An arginine on a loop of the target, a thioesterase domain-containing protein from Bacteroidales, sat at the center of this nanobody's binding site, with helices to one side and a short strand to the other.

Target sequence: MEEYLQQLSESCRHTLVEWLGMEFTAIGEGWLEVRMPVDHRTCRPDGALHGGANMALAETVSGALSSISVPRELRYQVYGIEINGNHIKRASGRYVTGKAFFLHKGRRTHVVQVEIRDEDNTLITVNRVTNMVVEG

Starting nanobody: QVQLQESGGGLVQAGGSLRLSCVASGRTTIIDPMVWFRQAPGKERKFVAAIRADKTNYAESVKGRFTISRDNAKNTVHLQMNSLKPEDTAVYYCHSQKFMGTSEYWGKGTQVTVSS

Structure prediction before any mutation:
């Protein structure tokens, strides 16, 4: 599993993930964590963490989790088809962490929850993502 | 843009061995897994072997006879084929995918013919 953290990081160079300073930090069976800075790249003009940046974080970590969790050698591929989220509290500190985990890992669909928390472990945003699994 | 090029195919007698190679070139992006497929005349392209993050998988029909390996320094994957059977006759294709995407890459294939 740890080998995937390096592959994920390398695959995201020169993408939106790198532009927003996202880092893949931890991985385990059925879950993945990504850290995102709270700074000029991710904040609104008033300095608050942008809700859209949180959605980008949720898309990133949930898509990556699904992608590494299918038998890609048999040409199974993952496509995001829906994301929703609720912004609950303003983030404090220099970083937020998005943790993605499966609520449902089916043959044709994944339902992934993403919980985004600040350094004080306060829930900032909760997301639900549906990814479609397609056999090639 | 990734390009895959196979080599090492040929004609061999049953019981013999061949070693296929697939070289990846082009724009740097992470591609994983690296996969061999084969296609016999008139049949569908079928999975043979794959290597990802030091994990390997094999089709049941080739377990114990074929070995996949990777040389990351040369962006090359190999398929060592031992104890070849006439049923292994096929065009062998190298395949991969962009690790964080859906782009697929195929080589042009290399012919393996196993005679009785």

All structures and binding outcomes here were estimated by computation, and none was measured.

That arginine, R72, formed hydrogen bonds with the backbone of the binder's CDR3. Beside it, target E73 made a salt bridge with binder R52, and target R75 with binder E104, while the binder's F99 and M100 lay against the helices. Residues are numbered sequentially along each chain. Each step applied its substitutions to the running best, initially this nanobody.

The first step, V35R in CDR1 with G101E in CDR3, was predicted to destabilize the complex severely. V35 had touched target E73, and the G101 backbone had hydrogen-bonded to target R72. The variant could not be placed reliably on the target. Either large, charged replacement might have been hard to accommodate, and both were discarded.

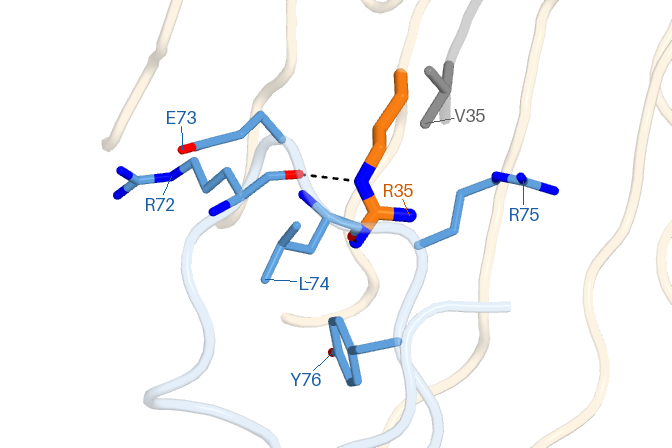
V35R near target R72, E73 and R75, with the old side chain gray, the new one orange and target residues blue. Each close-up shows one of several predicted models, with close polar atoms joined by dashes; the text follows the consensus of the predictions, so the two can differ.

I30S in CDR1 and A50H in CDR2 were expected to leave affinity about the same. Serine gave up the isoleucine's contact with target E10, while histidine rested against target E73 as alanine had. Binder D32 gained a salt bridge to target R72 as binder P33 lost its contacts, so gains and losses may have balanced. The starting design stayed.

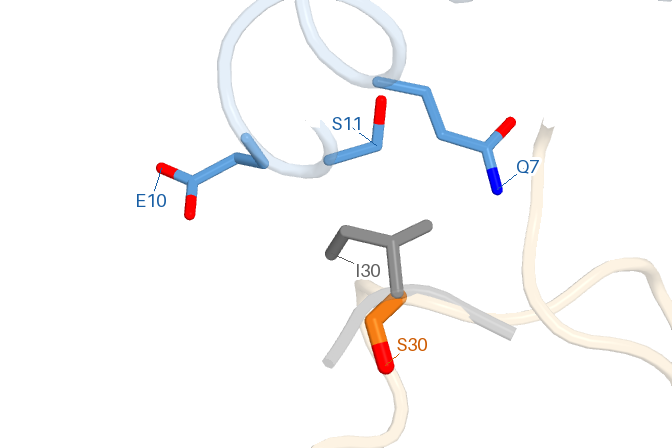
I30S beside target Q7, E10 and S11.

T102A in CDR3 made the nanobody far less likely to bind, by the model, and was dropped. Threonine had lain against Q77 and Y79 on the target's strand, with a backbone hydrogen bond to Q77. No dependable binding arrangement emerged for the variant. Alanine can make the same backbone bond, which suggests that threonine's branched side chain mattered, through packing or by keeping the backbone extended.

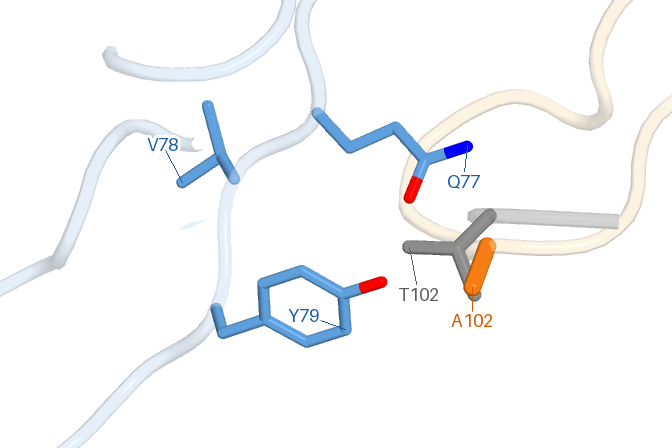
T102A alongside target Q77, V78 and Y79.

Pairing I30Y with E104D in CDR3 was expected to reduce affinity. Tyrosine traded contact with target E10 for packing and a hydrogen bond at target Q7. The shorter aspartate kept the salt bridge to target R75 but no longer reached target Q77. Either substitution could have been responsible, and neither was kept.

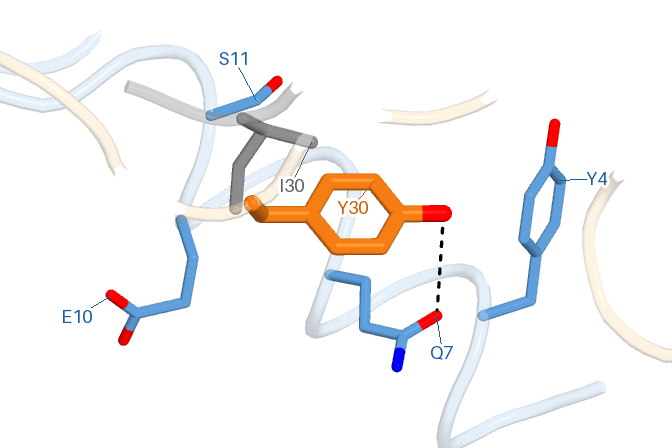
I30Y with target Y4, Q7, E10 and S11.

Next came T29S in CDR1 and H95Y in CDR3, together predicted to stabilize the complex. Serine hydrogen-bonded to target E10, where threonine had made no lasting contact. Tyrosine lay against target R75 as histidine had, perhaps offering the arginine's flat, charged end a better aromatic surface. Binder Q97 also gained a hydrogen bond to the backbone of target Y76. The credit could not be divided, and both substitutions entered the running best.

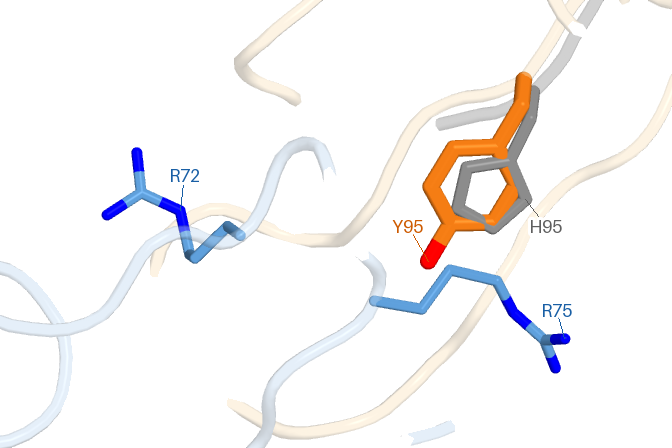
H95Y near target R72 and R75.

K98I in CDR3 was expected to enhance affinity and was carried forward. The lysine had no persistent target contact at this stage, and isoleucine only grazed target R72. Elsewhere, binder R52 gained hydrogen bonds to the backbone of target S67 and I68. The benefit may have been indirect, from reshaping the loop or removing a positive charge near an arginine-rich patch.

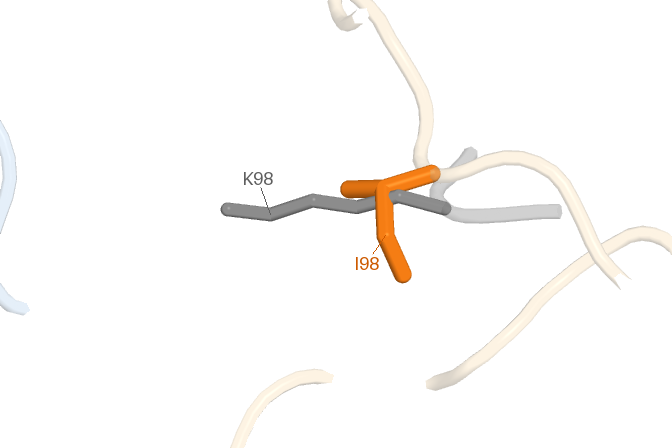
K98I, with no target residue close enough to be drawn.

With R27Q in CDR1 and Y95D, the model found binding far less likely. R27 had only brushed target R13 and T15, whereas Y95 had supported target R75, and the variant had no trustworthy placement. An aspartate near an arginine might look attractive, but it removed the aromatic surface, a plausible cost that this pair could not isolate. The running best stood.

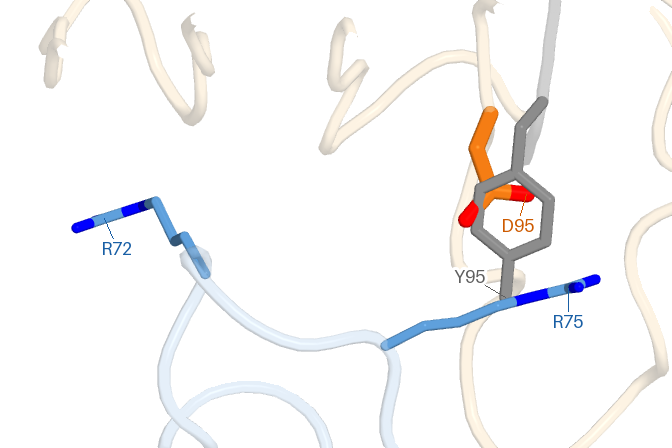
Y95D with target R72 and R75.

Trimming CDR1 with I31V was predicted to leave the complex about as stable as before. Neither side chain made sustained contact with the target, so losing a methyl group presumably mattered little. Isoleucine was retained.

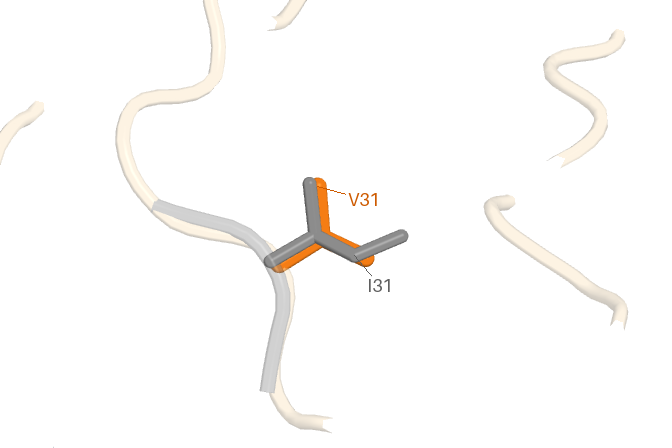
I31V, with no target residue within drawing range.

I30K and P33R, both in CDR1, were expected to reduce affinity sharply and were set aside. Lysine exchanged packing at target Q7 and E10 for hydrogen bonds to the backbone of target S11 and R13. Arginine bonded to the backbone of target R72 and L74, but lost proline's contact with target E73. The nanobody also shifted, and its V35 and F47 lost contacts, so the new bonds may have come at the expense of overall fit.

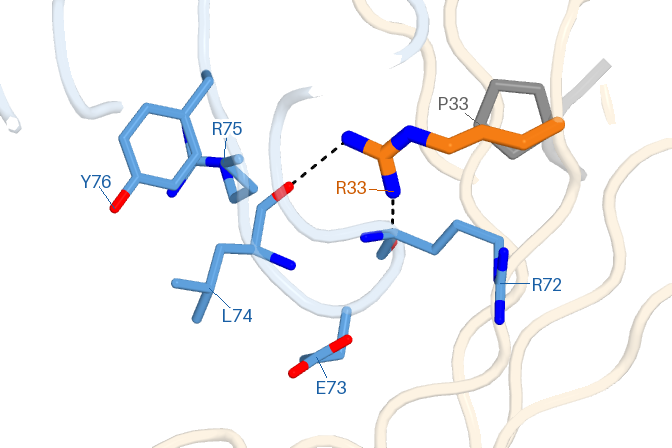
P33R beside the target stretch from R72 to Y76.

The combination of D32S and P33I was predicted to destabilize the complex greatly and was not kept. Position 32 lost its backbone hydrogen bond to target R72, and isoleucine touched target E73 but no longer R72. Both steps that replaced P33 fared badly, hinting that its rigid ring helped shape CDR1, though each included another substitution.

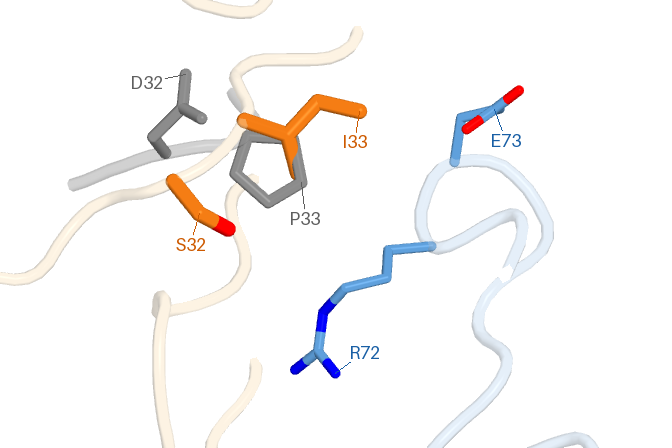
D32S and P33I near target R72 and E73.

S29M made binding more likely, by the model, and joined the running best. Serine by now only skimmed target E10, and methionine found no regular partner, so its own contacts did not explain the gain. Nearby, binder I30 let go of target E10, while binder I31 settled against Y4, Q7 and L8 on the target's first helix. A rearrangement of CDR1 may have supplied the benefit.

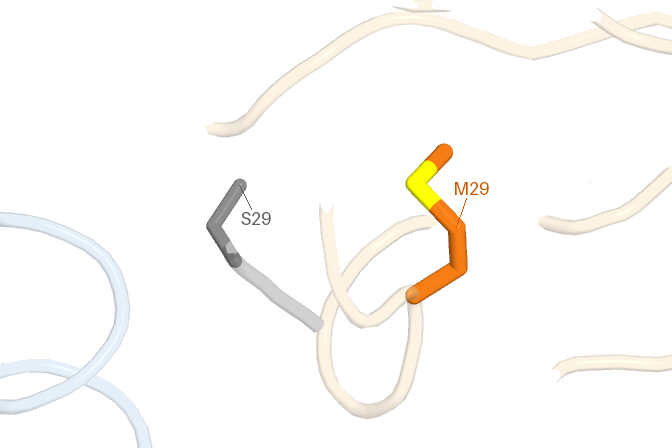
S29M, with the old binder overlaid on the new pose and no target residue near enough to draw.

D32Y was expected to reduce affinity. In the running best, the aspartate now formed a salt bridge with target R72, and tyrosine instead leaned on target S11. Binder R52 also lost its bonds to the backbone of target S67 and I68. The new packing apparently could not repay these polar losses, and D32 stayed.

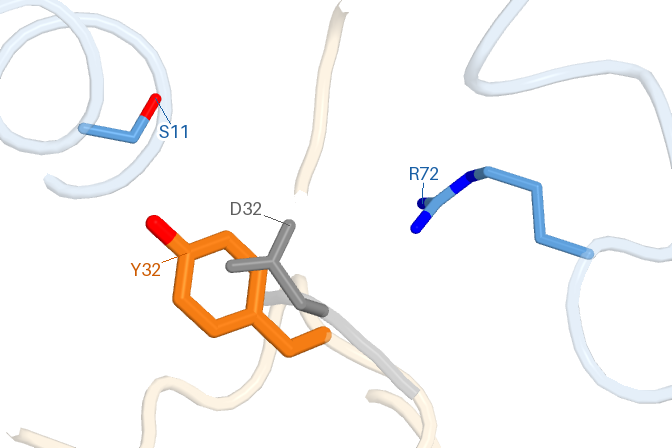
D32Y with target S11 and R72.

A step combining Y95Q and T102H was predicted to destabilize the complex markedly. Glutamine lost tyrosine's contact with target R75. Histidine preserved threonine's contacts, adding packing against target Q77 and a hydrogen bond to the backbone of target V78. The missing aromatic ring was the more obvious suspect, but extra contacts did not clear the histidine, and both were dropped.

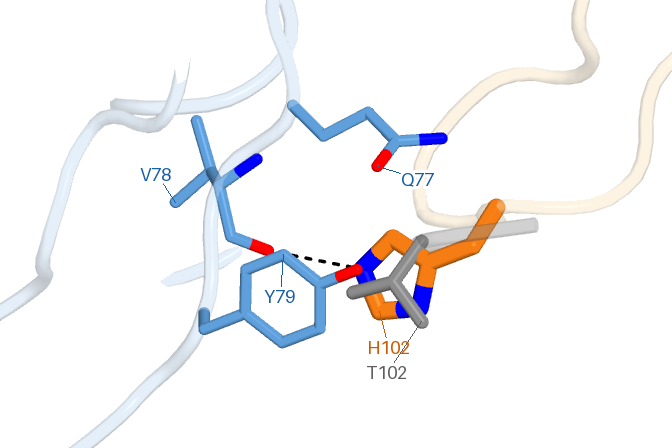
T102H alongside target Q77, V78 and Y79.

I31F and G101S were expected to reduce affinity and were not adopted. Phenylalanine sat toward the start of the target's helix, gaining E3 and a backbone hydrogen bond to Q7 while leaving L8 and S11. Neither glycine nor serine at 101 made consistent target contact here, although replacing glycine could have restricted CDR3.

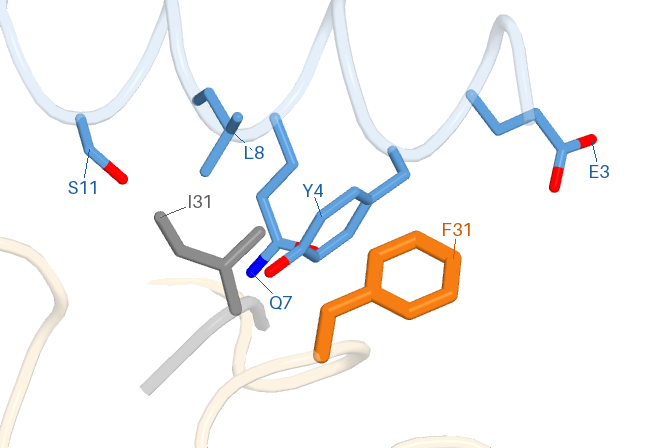
I31F with target E3, Y4, Q7, L8 and S11.

I31Y, together with the reversion Y95H, left the nanobody much less likely to bind in the model. Tyrosine at 31 kept contact with target Y4 and Q7 but lost L8 and S11, and histidine at 95 scarcely reached target R75. Packing thus thinned at separate parts of the site, either of which could have mattered. The running best was unchanged.

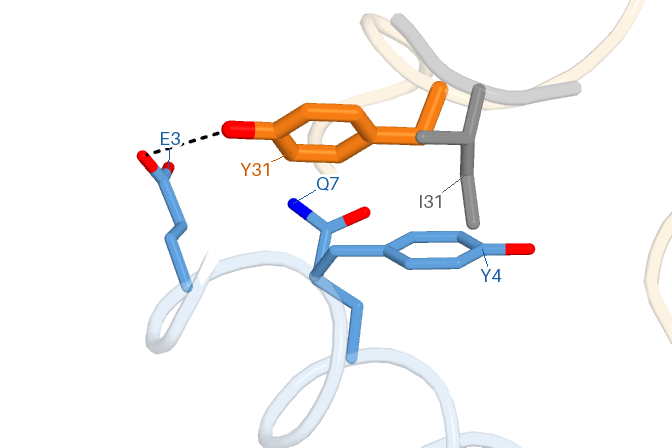
I31Y near target E3, Y4 and Q7, with the old binder overlaid on the new pose.

On its own, I31F was predicted to destabilize the complex. Phenylalanine touched target Y4, Q7, L8 and S11 just as isoleucine had, but binder D32 lost its salt bridge to target R72, and binder R52 its bond to the backbone of target S67. The bulkier ring may have fitted only by nudging other parts of the interface out of place, and isoleucine remained.

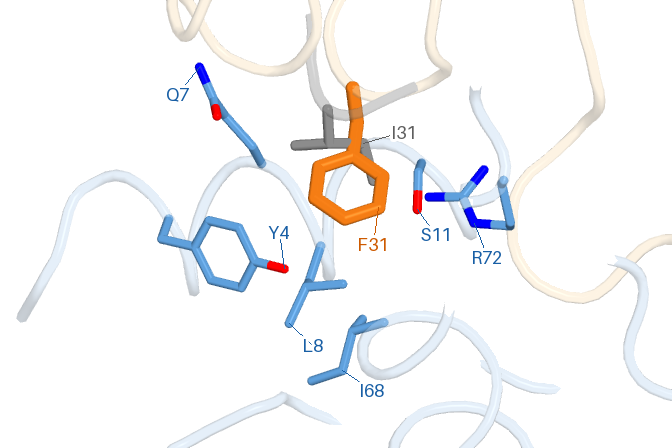
I31F among target Y4, Q7, L8, S11, I68 and R72.

With F99N in CDR3, the model judged binding less likely. Phenylalanine had occupied a largely hydrophobic pocket lined by target L8, C12, F24, A64, S67 and I68. Asparagine offered only a hydrogen bond to target S67. Binder M100 picked up contact with target F24, but that apparently could not make up for the buried ring, so F99 was kept.

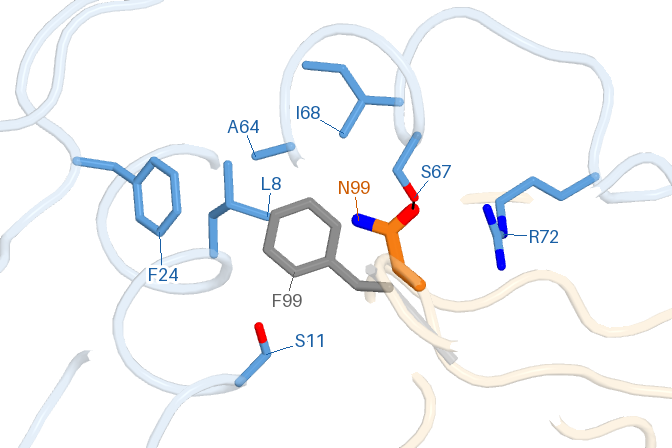
F99N with target L8, F24, A64, S67 and I68.

Q97W, also in CDR3, was expected to reduce affinity steeply and was discarded. Tryptophan kept the contacts with target R72, but exchanged glutamine's hydrogen bond to the backbone of target Y76 for packing against Y76 and Q77. The salt bridge from binder D32 to target R72 disappeared too, as did the contact between binder P33 and target E73. The large ring probably crowded a spot better suited to a slender, polar side chain.

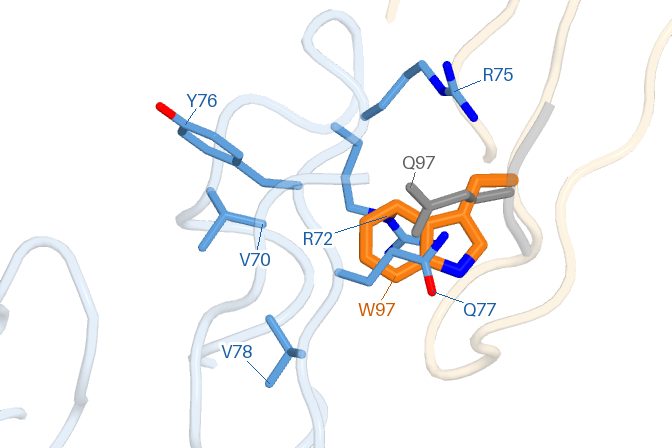
Q97W near target R72, R75, Y76 and Q77.

The best design overall was the one reached with S29M, and it differed from the start by T29M, H95Y and K98I. It was predicted to form a far more stable complex than the starting nanobody, with a confidently modelled interface.

Final nanobody: QVQLQESGGGLVQAGGSLRLSCVASGRTMIIDPMVWFRQAPGKERKFVAAIRADKTNYAESVKGRFTISRDNAKNTVHLQMNSLKPEDTAVYYCYSQIFMGTSEYWGKGTQVTVSS

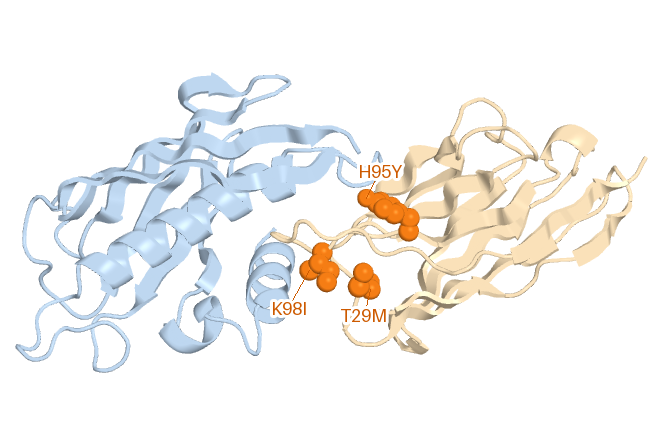
The whole final complex, with the target pale blue, the binder pale orange and the side chains that differ from the start as orange spheres.

Against this target, the predictions favored a binder that closely surrounds the charged loop. Target R72 was served by an aspartate at binder position 32, a proline at 33 and a glutamine at 97, while target E73 paired with binder R52. Target R75 was best matched by a glutamate at 104 and an aromatic surface made of binder Y95, F37 and W106, though position 95 was never changed alone.

On either side of that loop, the model preferred side chains of fitting size: an aliphatic one at binder position 31 against the first helix, a hydrophobic ring at 99 in the pocket, and threonine at 102 along the strand. Methionine at 29 and isoleucine at 98 were favored despite little direct contact. The predictions argued against bulky aromatics at 31, 32 and 97 and against shrinking 99 or 102. Less directly, since these came in pairs, they also argued against replacing P33 or Y95 and against adding charges at 35 and 101. New hydrogen bonds and extra packing were no assurance of higher predicted affinity when the existing fit around the loop was disturbed.